Scientist: This site on small ribosomal subunit protein bS6, from Katanobacteria, is a sheet surface with greasy side chains lying among charged ones. How does a 65-residue minibinder cover the first kind while satisfying the second?

Target: MKKYELMLIANIDLGEQGAKDFFVSVKDMIQKMEGAIVREDYWGKRKFAYEIKGKSEGFYSVLEVTLESASLADLKTKLNRTSGVVRYLITALAK

Starting binder: QSELERQALAYARDLYGSGKVAEAIVGPARDKNGNPMYRIYVIFPEDPDEVELIDVPLDFRYRSQ

Predicted complex (target, then binder):
């Protein structure tokens, strides 16, 4: 098990409640991989520095999670298939 | 926010090399004692999955040279 920081940026068209529901679905996805959610910090709506897919803003949430390093590729694959994710960033945290 | 991110970008470029950093995002964070700080998410142009984190105090300032 390693700790990761995951930044999720949801499509503005989901609306705030839709984005929050989406972030719940990502947490469920992680838990199904036998990961755990250590912390969640919802940042809300923020503007991008640049337009992404014709949008200038999105809903941000940051998660600290524990996950087997072998499961990281599967998580990325699932996020890449998930509509509503504009962007995500994942980085390992030092223990 | 926007000014803080500009300063964070300049700081990250000074640390990693001016051609090495594409973007810096700054958000709230807490240290191990629960004290508030900022976290800088440093993003590299050749690998969008390569992110480095820098934690700085709330009074962080940086002048680009």
């Amino acid at each position: 098990m390693k700790k990761y920081e995951l930044m999720l940026i949801a499509n503005i068209d989901l609306g705030e409640q839709g984005a929050k529901d989406f972030f719940v679905s990502v947490k469920d996805m992680i838990q199904k991989m036998e990961g755990a959610i250590v912390r969640e910090d919802y940042w809300g709506k923020r503007k991008f520095a640049y337009e992404i897919k014709g949008k200038s803003e999105g809903f941000y949430s940051v998660l600290e999670v524990t996950l087997e390093s072998a499961s990281l590729a599967d998580l990325k694959t699932k996020l890449n298939r998930t509509s509503g994710v504009v962007r995500y960033l994942i980085t390992a945290l030092a223990k | 926010q926007s000014e803080l991110e500009r300063q964070a970008l300049a700081y990250a470029r000074d640390l990693y090399g001016s051609g090495k950093v594409a973007e810096a995002i700054v958000g709230p964070a807490r240290d191990k004692n629960g004290n508030p700080m900022y976290r800088i998410y440093v993003i590299f142009p050749e690998d969008p999955d390569e992110v480095e984190l820098i934690d700085v105090p709330l009074d962080f300032r940086y002048r680009s040279q």

Colleague: It starts by laying its strands over the target's M7, W43, L89 and T91, with salt bridges to the target's E5, R46, K76 and R87. Every structure and binding change here is computed, and none is measured.

Scientist: Do the mutations V26I and P45K improve the predicted fit?

Colleague: Yes, predicted binding improves, and this candidate becomes the current lead. The contacts don't explain why. Binder residue 26, in the first strand, keeps its backbone hydrogen bond to target R46, loop residue 45 has no lasting partner either way, and binder D49 loses its salt bridge to target K76.

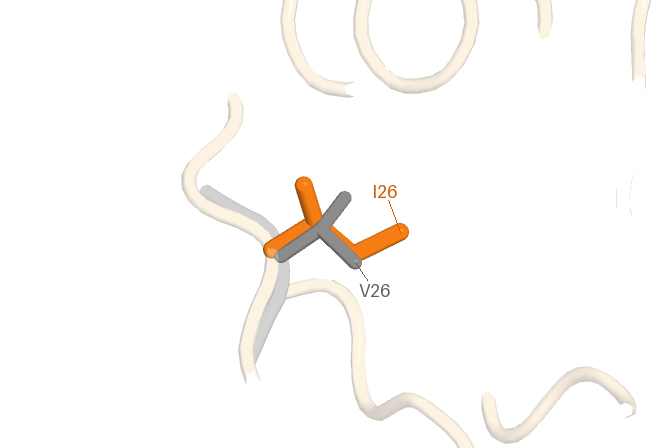
V26I, with no target residue near enough to draw; close-ups show old side chains in gray, new ones in orange and target residues in blue. Dashes in these pictures mark polar contacts in a single prediction; the discussion ignores those that don't recur across predictions.

Scientist: Assume R39M is introduced. Is binding predicted to drop?

Colleague: Yes, sharply. The binder's R39, in the second strand, forms a salt bridge with target E5, despite lying near the target's own positive R39. Methionine cannot pair with that acid, which may be why no reliable binding arrangement emerges.

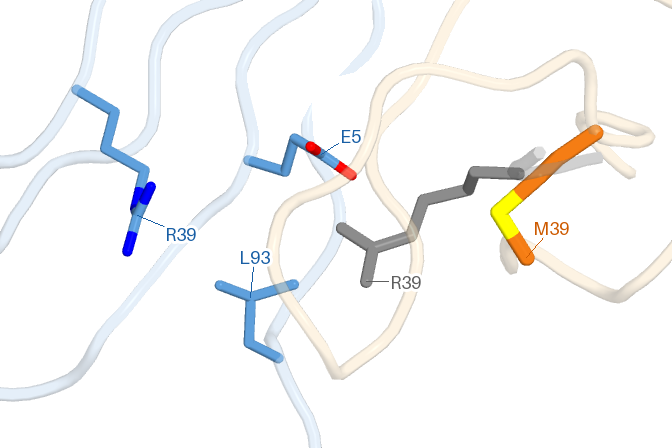
R39M beside target E5, R39 and L93.

Scientist: Is V51I a predicted gain, a loss or neutral?

Colleague: Neutral, so the lead keeps valine. Isoleucine preserves the third strand's backbone hydrogen bond to target T91 and still touches that residue, but loses contact with L89. The extra carbon seems to buy nothing.

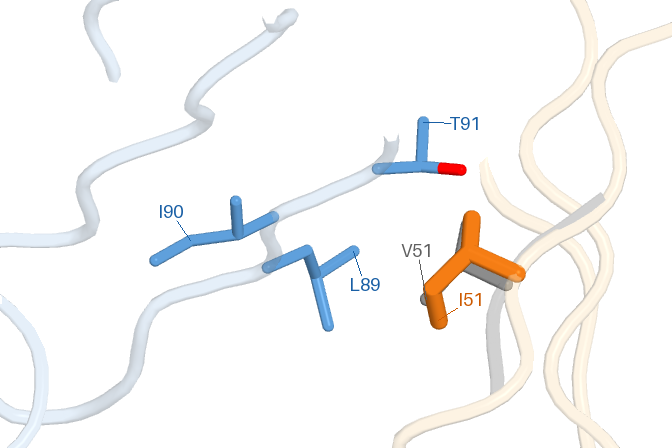
V51I beside target L89, I90 and T91.

Scientist: Are E5L, E23G, I26L and P28K together likely to hurt?

Colleague: Yes, the predicted loss is large, with no dependable placement of the binder. In the lead, binder E5 in the helix pairs with target R46, E23 in the first strand engages Y50 and R87, I26 bonds to R46, and P28 rests against W43. Losing both acids is a plausible cause, but no mutation is isolated.

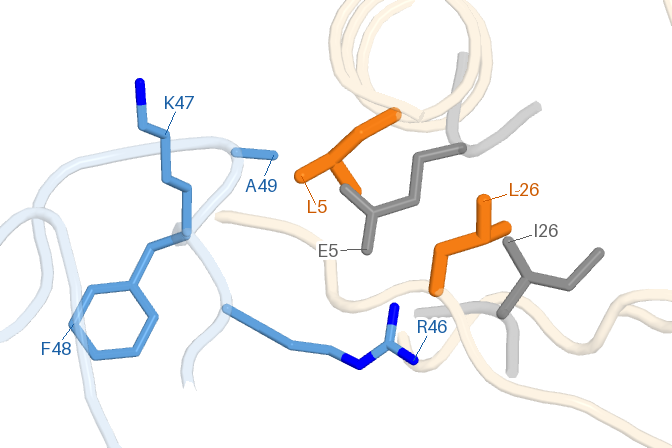
E5L and I26L near target R46, K47, F48 and A49.

Scientist: Do E5P and L53M improve modelled complementarity?

Colleague: No, predicted binding worsens greatly. Methionine touches target T91 as leucine does, while proline trades the R46 salt bridge for contact with target A49 and may distort the helix. Binder L9 reaches target Y50, but I26 loses its backbone bond to R46.

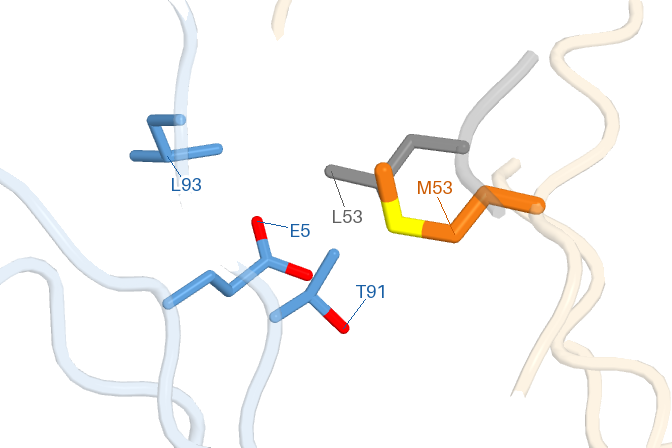
L53M beside target E5, T91 and L93.

Scientist: Suppose we take Y41W. Does predicted binding fall?

Colleague: No, it rises, and this becomes the current lead. Tyrosine, in the second strand, hydrogen-bonds to target E5 and touches M7 and W43. Tryptophan gives up that bond and W43 but spreads across E5, L6, M7 and L89. The broader ring probably covers this greasy patch better, even though binder V51 loses contact with L89.

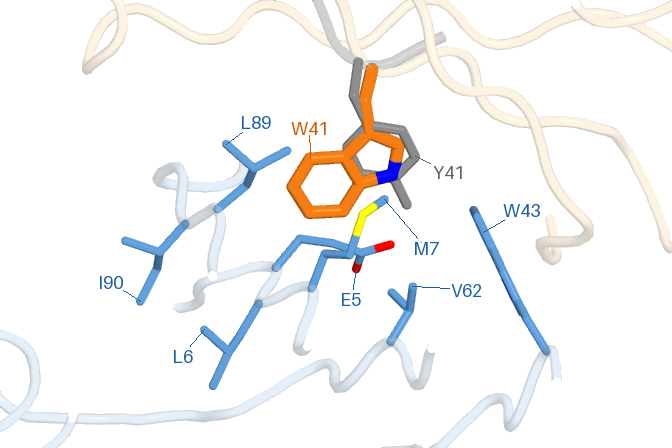
Y41W among target E5, L6, M7, W43, V62, L89 and I90.

Scientist: How would you label I26V with E52R?

Colleague: Neutral in the prediction, so neither is kept here. Valine retains the backbone bond to target R46, and binder residue 52, in the third strand, has no steady partner with either charge. Binder W41 gains target V62 and V51 regains L89, without evident benefit.

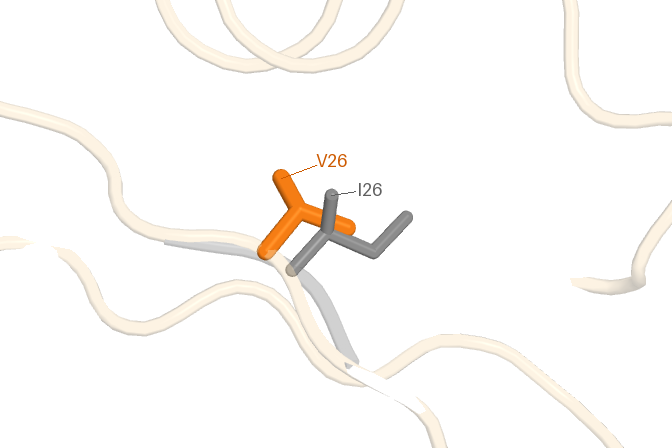
I26V, with no target residue close enough to show.

Scientist: Would E23D with V51I be expected to hurt?

Colleague: Yes, it likely does. Binder E23 hydrogen-bonds to target Y50, lies against it and pairs with R87, whereas the shorter aspartate only grazes R87. I51 touches L89 and T91 but lacks the backbone bond. Since V51I alone is neutral in an earlier lead, the acid's lost reach is the likelier cause.

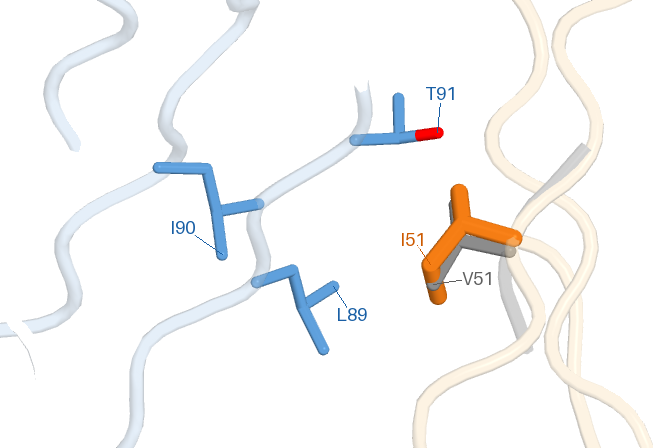
V51I next to target L89, I90 and T91.

Scientist: Do E5R, I25R, I26F and G27R give a better predicted fit?

Colleague: No, a far worse one, with no credible bound arrangement. Arginines replace the acid that pairs with target R46, the isoleucine covering M7 and W43, and a glycine skimming W43 and R46, while residue 26 grows bulkier. Charge repulsion and crowding could both contribute.

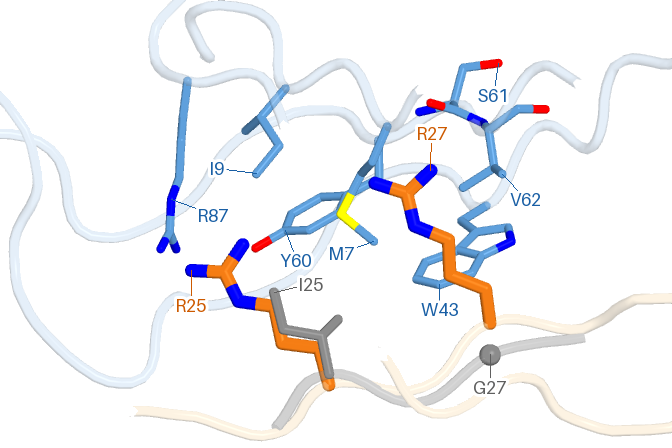
I25R and G27R overlaid on the lead's pose, near target M7, I9, W43, Y60, V62 and R87.

Scientist: Assume Q1N, I26V, Y38L and E52R go in. Is a drop predicted?

Colleague: No, a rise, and all four enter the current lead. The binder's first residue loosens its contact with target R46, V26 keeps its backbone bond, and residues 38 and 52 have no steady partners. W41 gains target V62 and V51 regains L89, but that also happens with the neutral I26V and E52R pair. This points toward Q1N or Y38L, for reasons the contacts don't reveal.

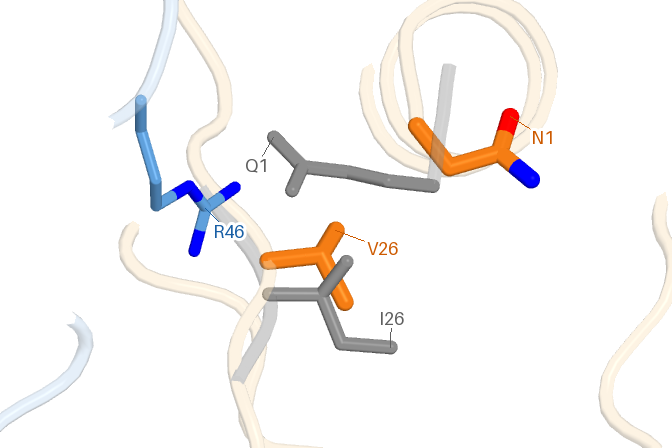
I26V and Q1N, shown with target R46.

Scientist: Gain, loss or neutral for E23Q with I25F?

Colleague: A large predicted loss. Glutamine leaves target Y50 and R87 for A49. Phenylalanine extends binder residue 25's contact from M7 to W43, F48 and Y60, yet the backbone bonds from binder V26 and V51 both vanish. The wider contact may come at the cost of seating the strands properly.

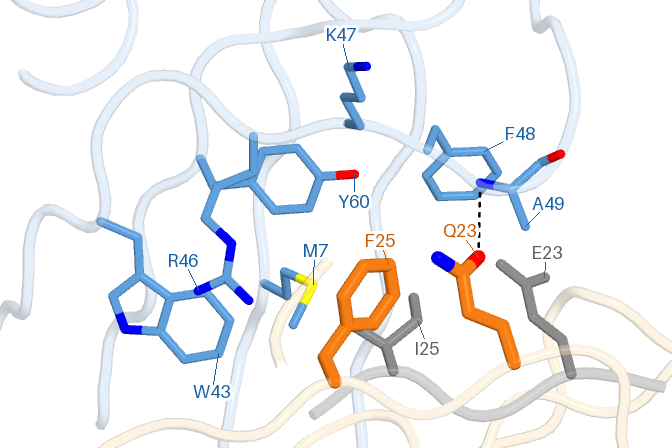
I25F and E23Q near target M7, W43, R46, F48, A49 and Y60.

Scientist: Is P28Y with I43Y likely to weaken the interaction?

Colleague: Yes, predicted binding falls steeply, and the binder finds no convincing position. Binder P28 normally sits against target W43, and I43, in the second strand, against L89. One or both spots may lack room for tyrosine.

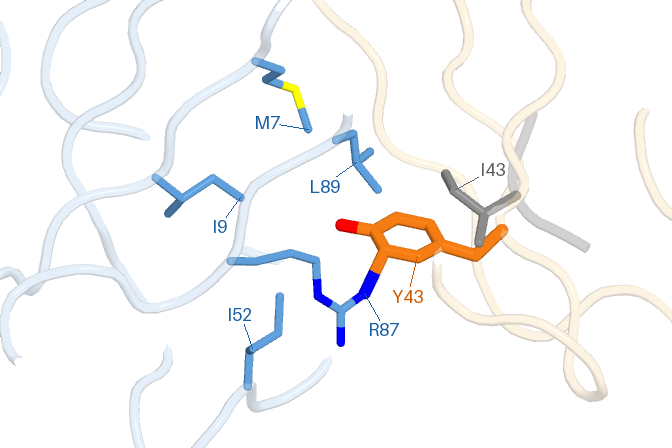
I43Y near target M7, I9, I52, R87 and L89.

Scientist: Do V26Y and V51M improve complementarity in the model?

Colleague: No, predicted binding is much worse. Tyrosine keeps the backbone bond to target R46. Methionine adds contact with I90 but loses the bond to T91, and binder E5 loses its R46 salt bridge. The larger side chains may disturb those polar anchors.

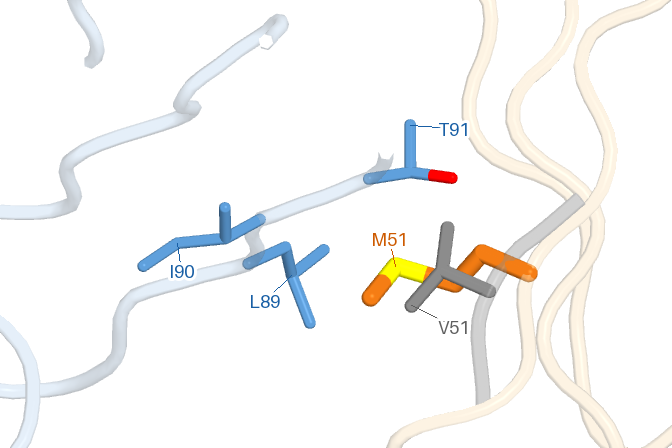
V51M beside target L89, I90 and T91.

Scientist: With V26L and G27N, is binding predicted to drop?

Colleague: Yes, by a lot. Leucine keeps the backbone bond to target R46, and asparagine presses against W43, which glycine only brushes. Binder W41 loses target V62, and L53 loses target E5. A side chain at 27 may wedge the surfaces apart, though it isn't tested alone.

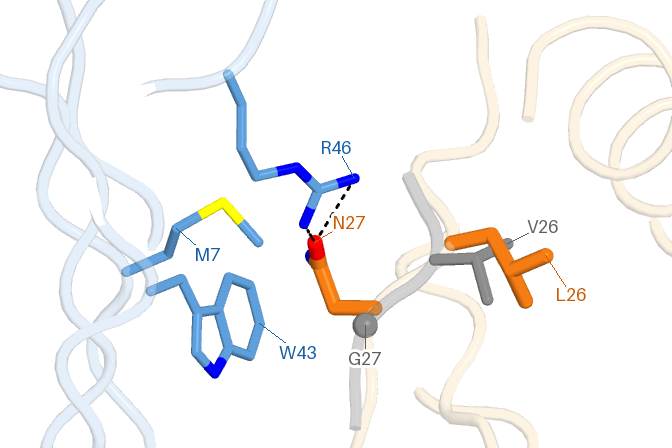
G27N and V26L near target M7, W43 and R46.

Scientist: What label does E50D get?

Colleague: Neutral, as predicted, so the lead stands. This binder loop residue keeps its charge and has no persistent target contact at either length.

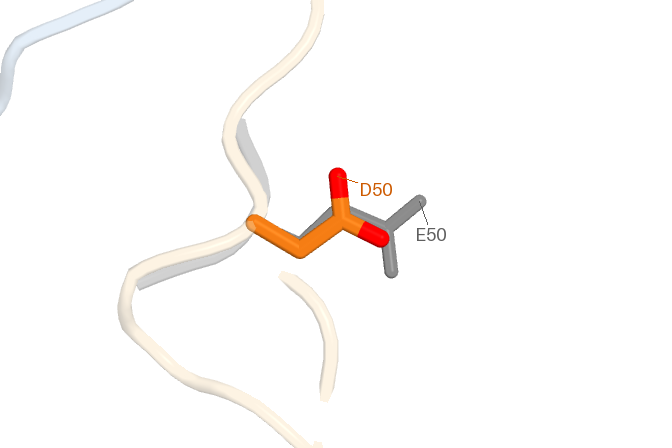
E50D, with no target residue within drawing range.

Scientist: Are G27A, R30G, R39Q and V51T expected to do harm?

Colleague: Yes, the predicted harm is severe, leaving no trustworthy pose. Binder R30 has no steady partner, but the other mutations add bulk near target W43, remove the charge paired with target E5 and put a hydroxyl where valine meets L89. Their shares can't be separated.

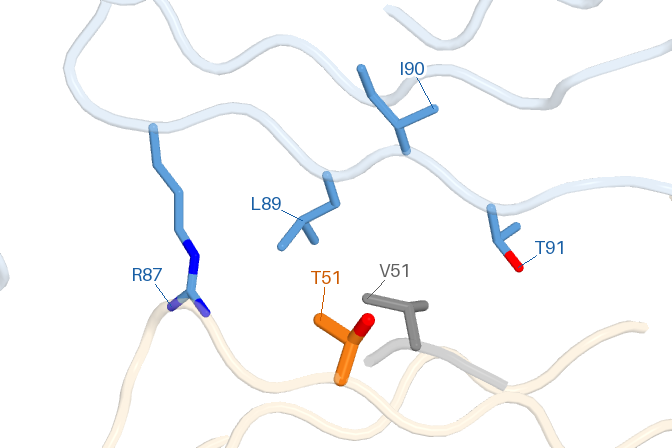
V51T near target R87, L89, I90 and T91.

Scientist: Does R39A improve the predicted interface?

Colleague: No, predicted binding worsens. Alanine loses the salt bridge to target E5 and makes no lasting contact instead. Methionine also does poorly here, in an earlier lead, which suggests the positive charge matters.

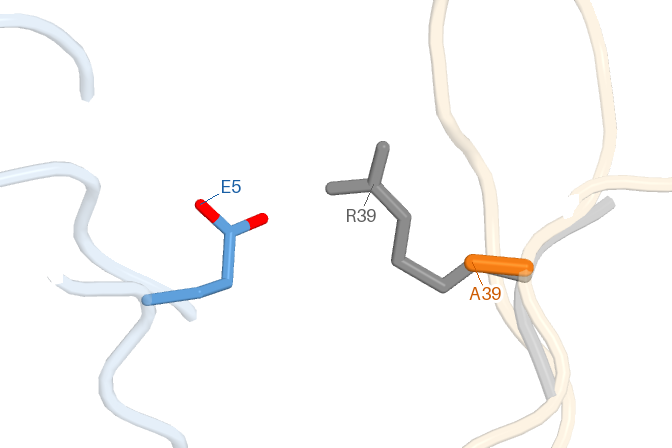
R39A beside target E5.

Scientist: Assume A10E, G27A, W41Y and E46A are introduced. Does predicted binding decline?

Colleague: Yes, greatly, and the binder shifts. Its A27 meets target W43, Y41 recovers the hydrogen bond to E5 but loses L6, V62 and L89, and A46 bonds through its backbone to R87. E10, in the helix, has no steady partner. Backbone bonds form to target A49 and Y50, but binder E23, I25 and V26 lose their links to R87, M7 and R46. Tyrosine's narrower coverage probably contributes.

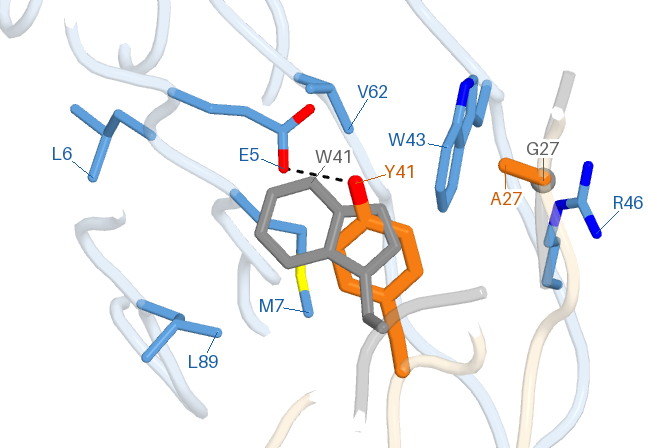
W41Y and G27A among target E5, L6, M7, W43, R46, V62 and L89.

Scientist: Which candidate is best overall?

Colleague: The one carrying Q1N, Y38L, Y41W, P45K and E52R, with valine restored at 26. Its interface is confidently modelled, and its predicted binding is far better than the start's.

Final binder: NSELERQALAYARDLYGSGKVAEAIVGPARDKNGNPMLRIWVIFKEDPDEVRLIDVPLDFRYRSQ

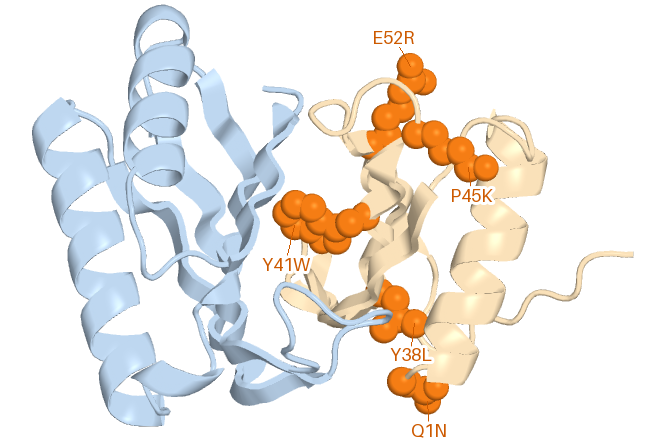
The whole final complex, with the target in pale blue, the binder in pale orange and side chains that differ from the start as orange spheres.

Scientist: So what does this target want from a binder?

Colleague: The predictions favor tryptophan at binder position 41, covering target L6, M7, V62 and L89. Around it they favor compact nonpolar side chains: I25 on target M7, P28 on W43, I43 and V51 on L89, and L53 on T91. Binder residues 26 and 51, where valine or isoleucine can serve, supply backbone bonds to target R46 and T91.

The favored charges are binder R39 facing target E5, binder E5 facing R46, and a full-length glutamate at 23 reaching Y50 and R87. The predictions argue against removing those charges, replacing glycine 27 or crowding the compact positions with bulky residues, though apart from R39 that evidence comes from combined mutations. Extra contacts are best avoided when they cost the backbone bonds and salt bridges.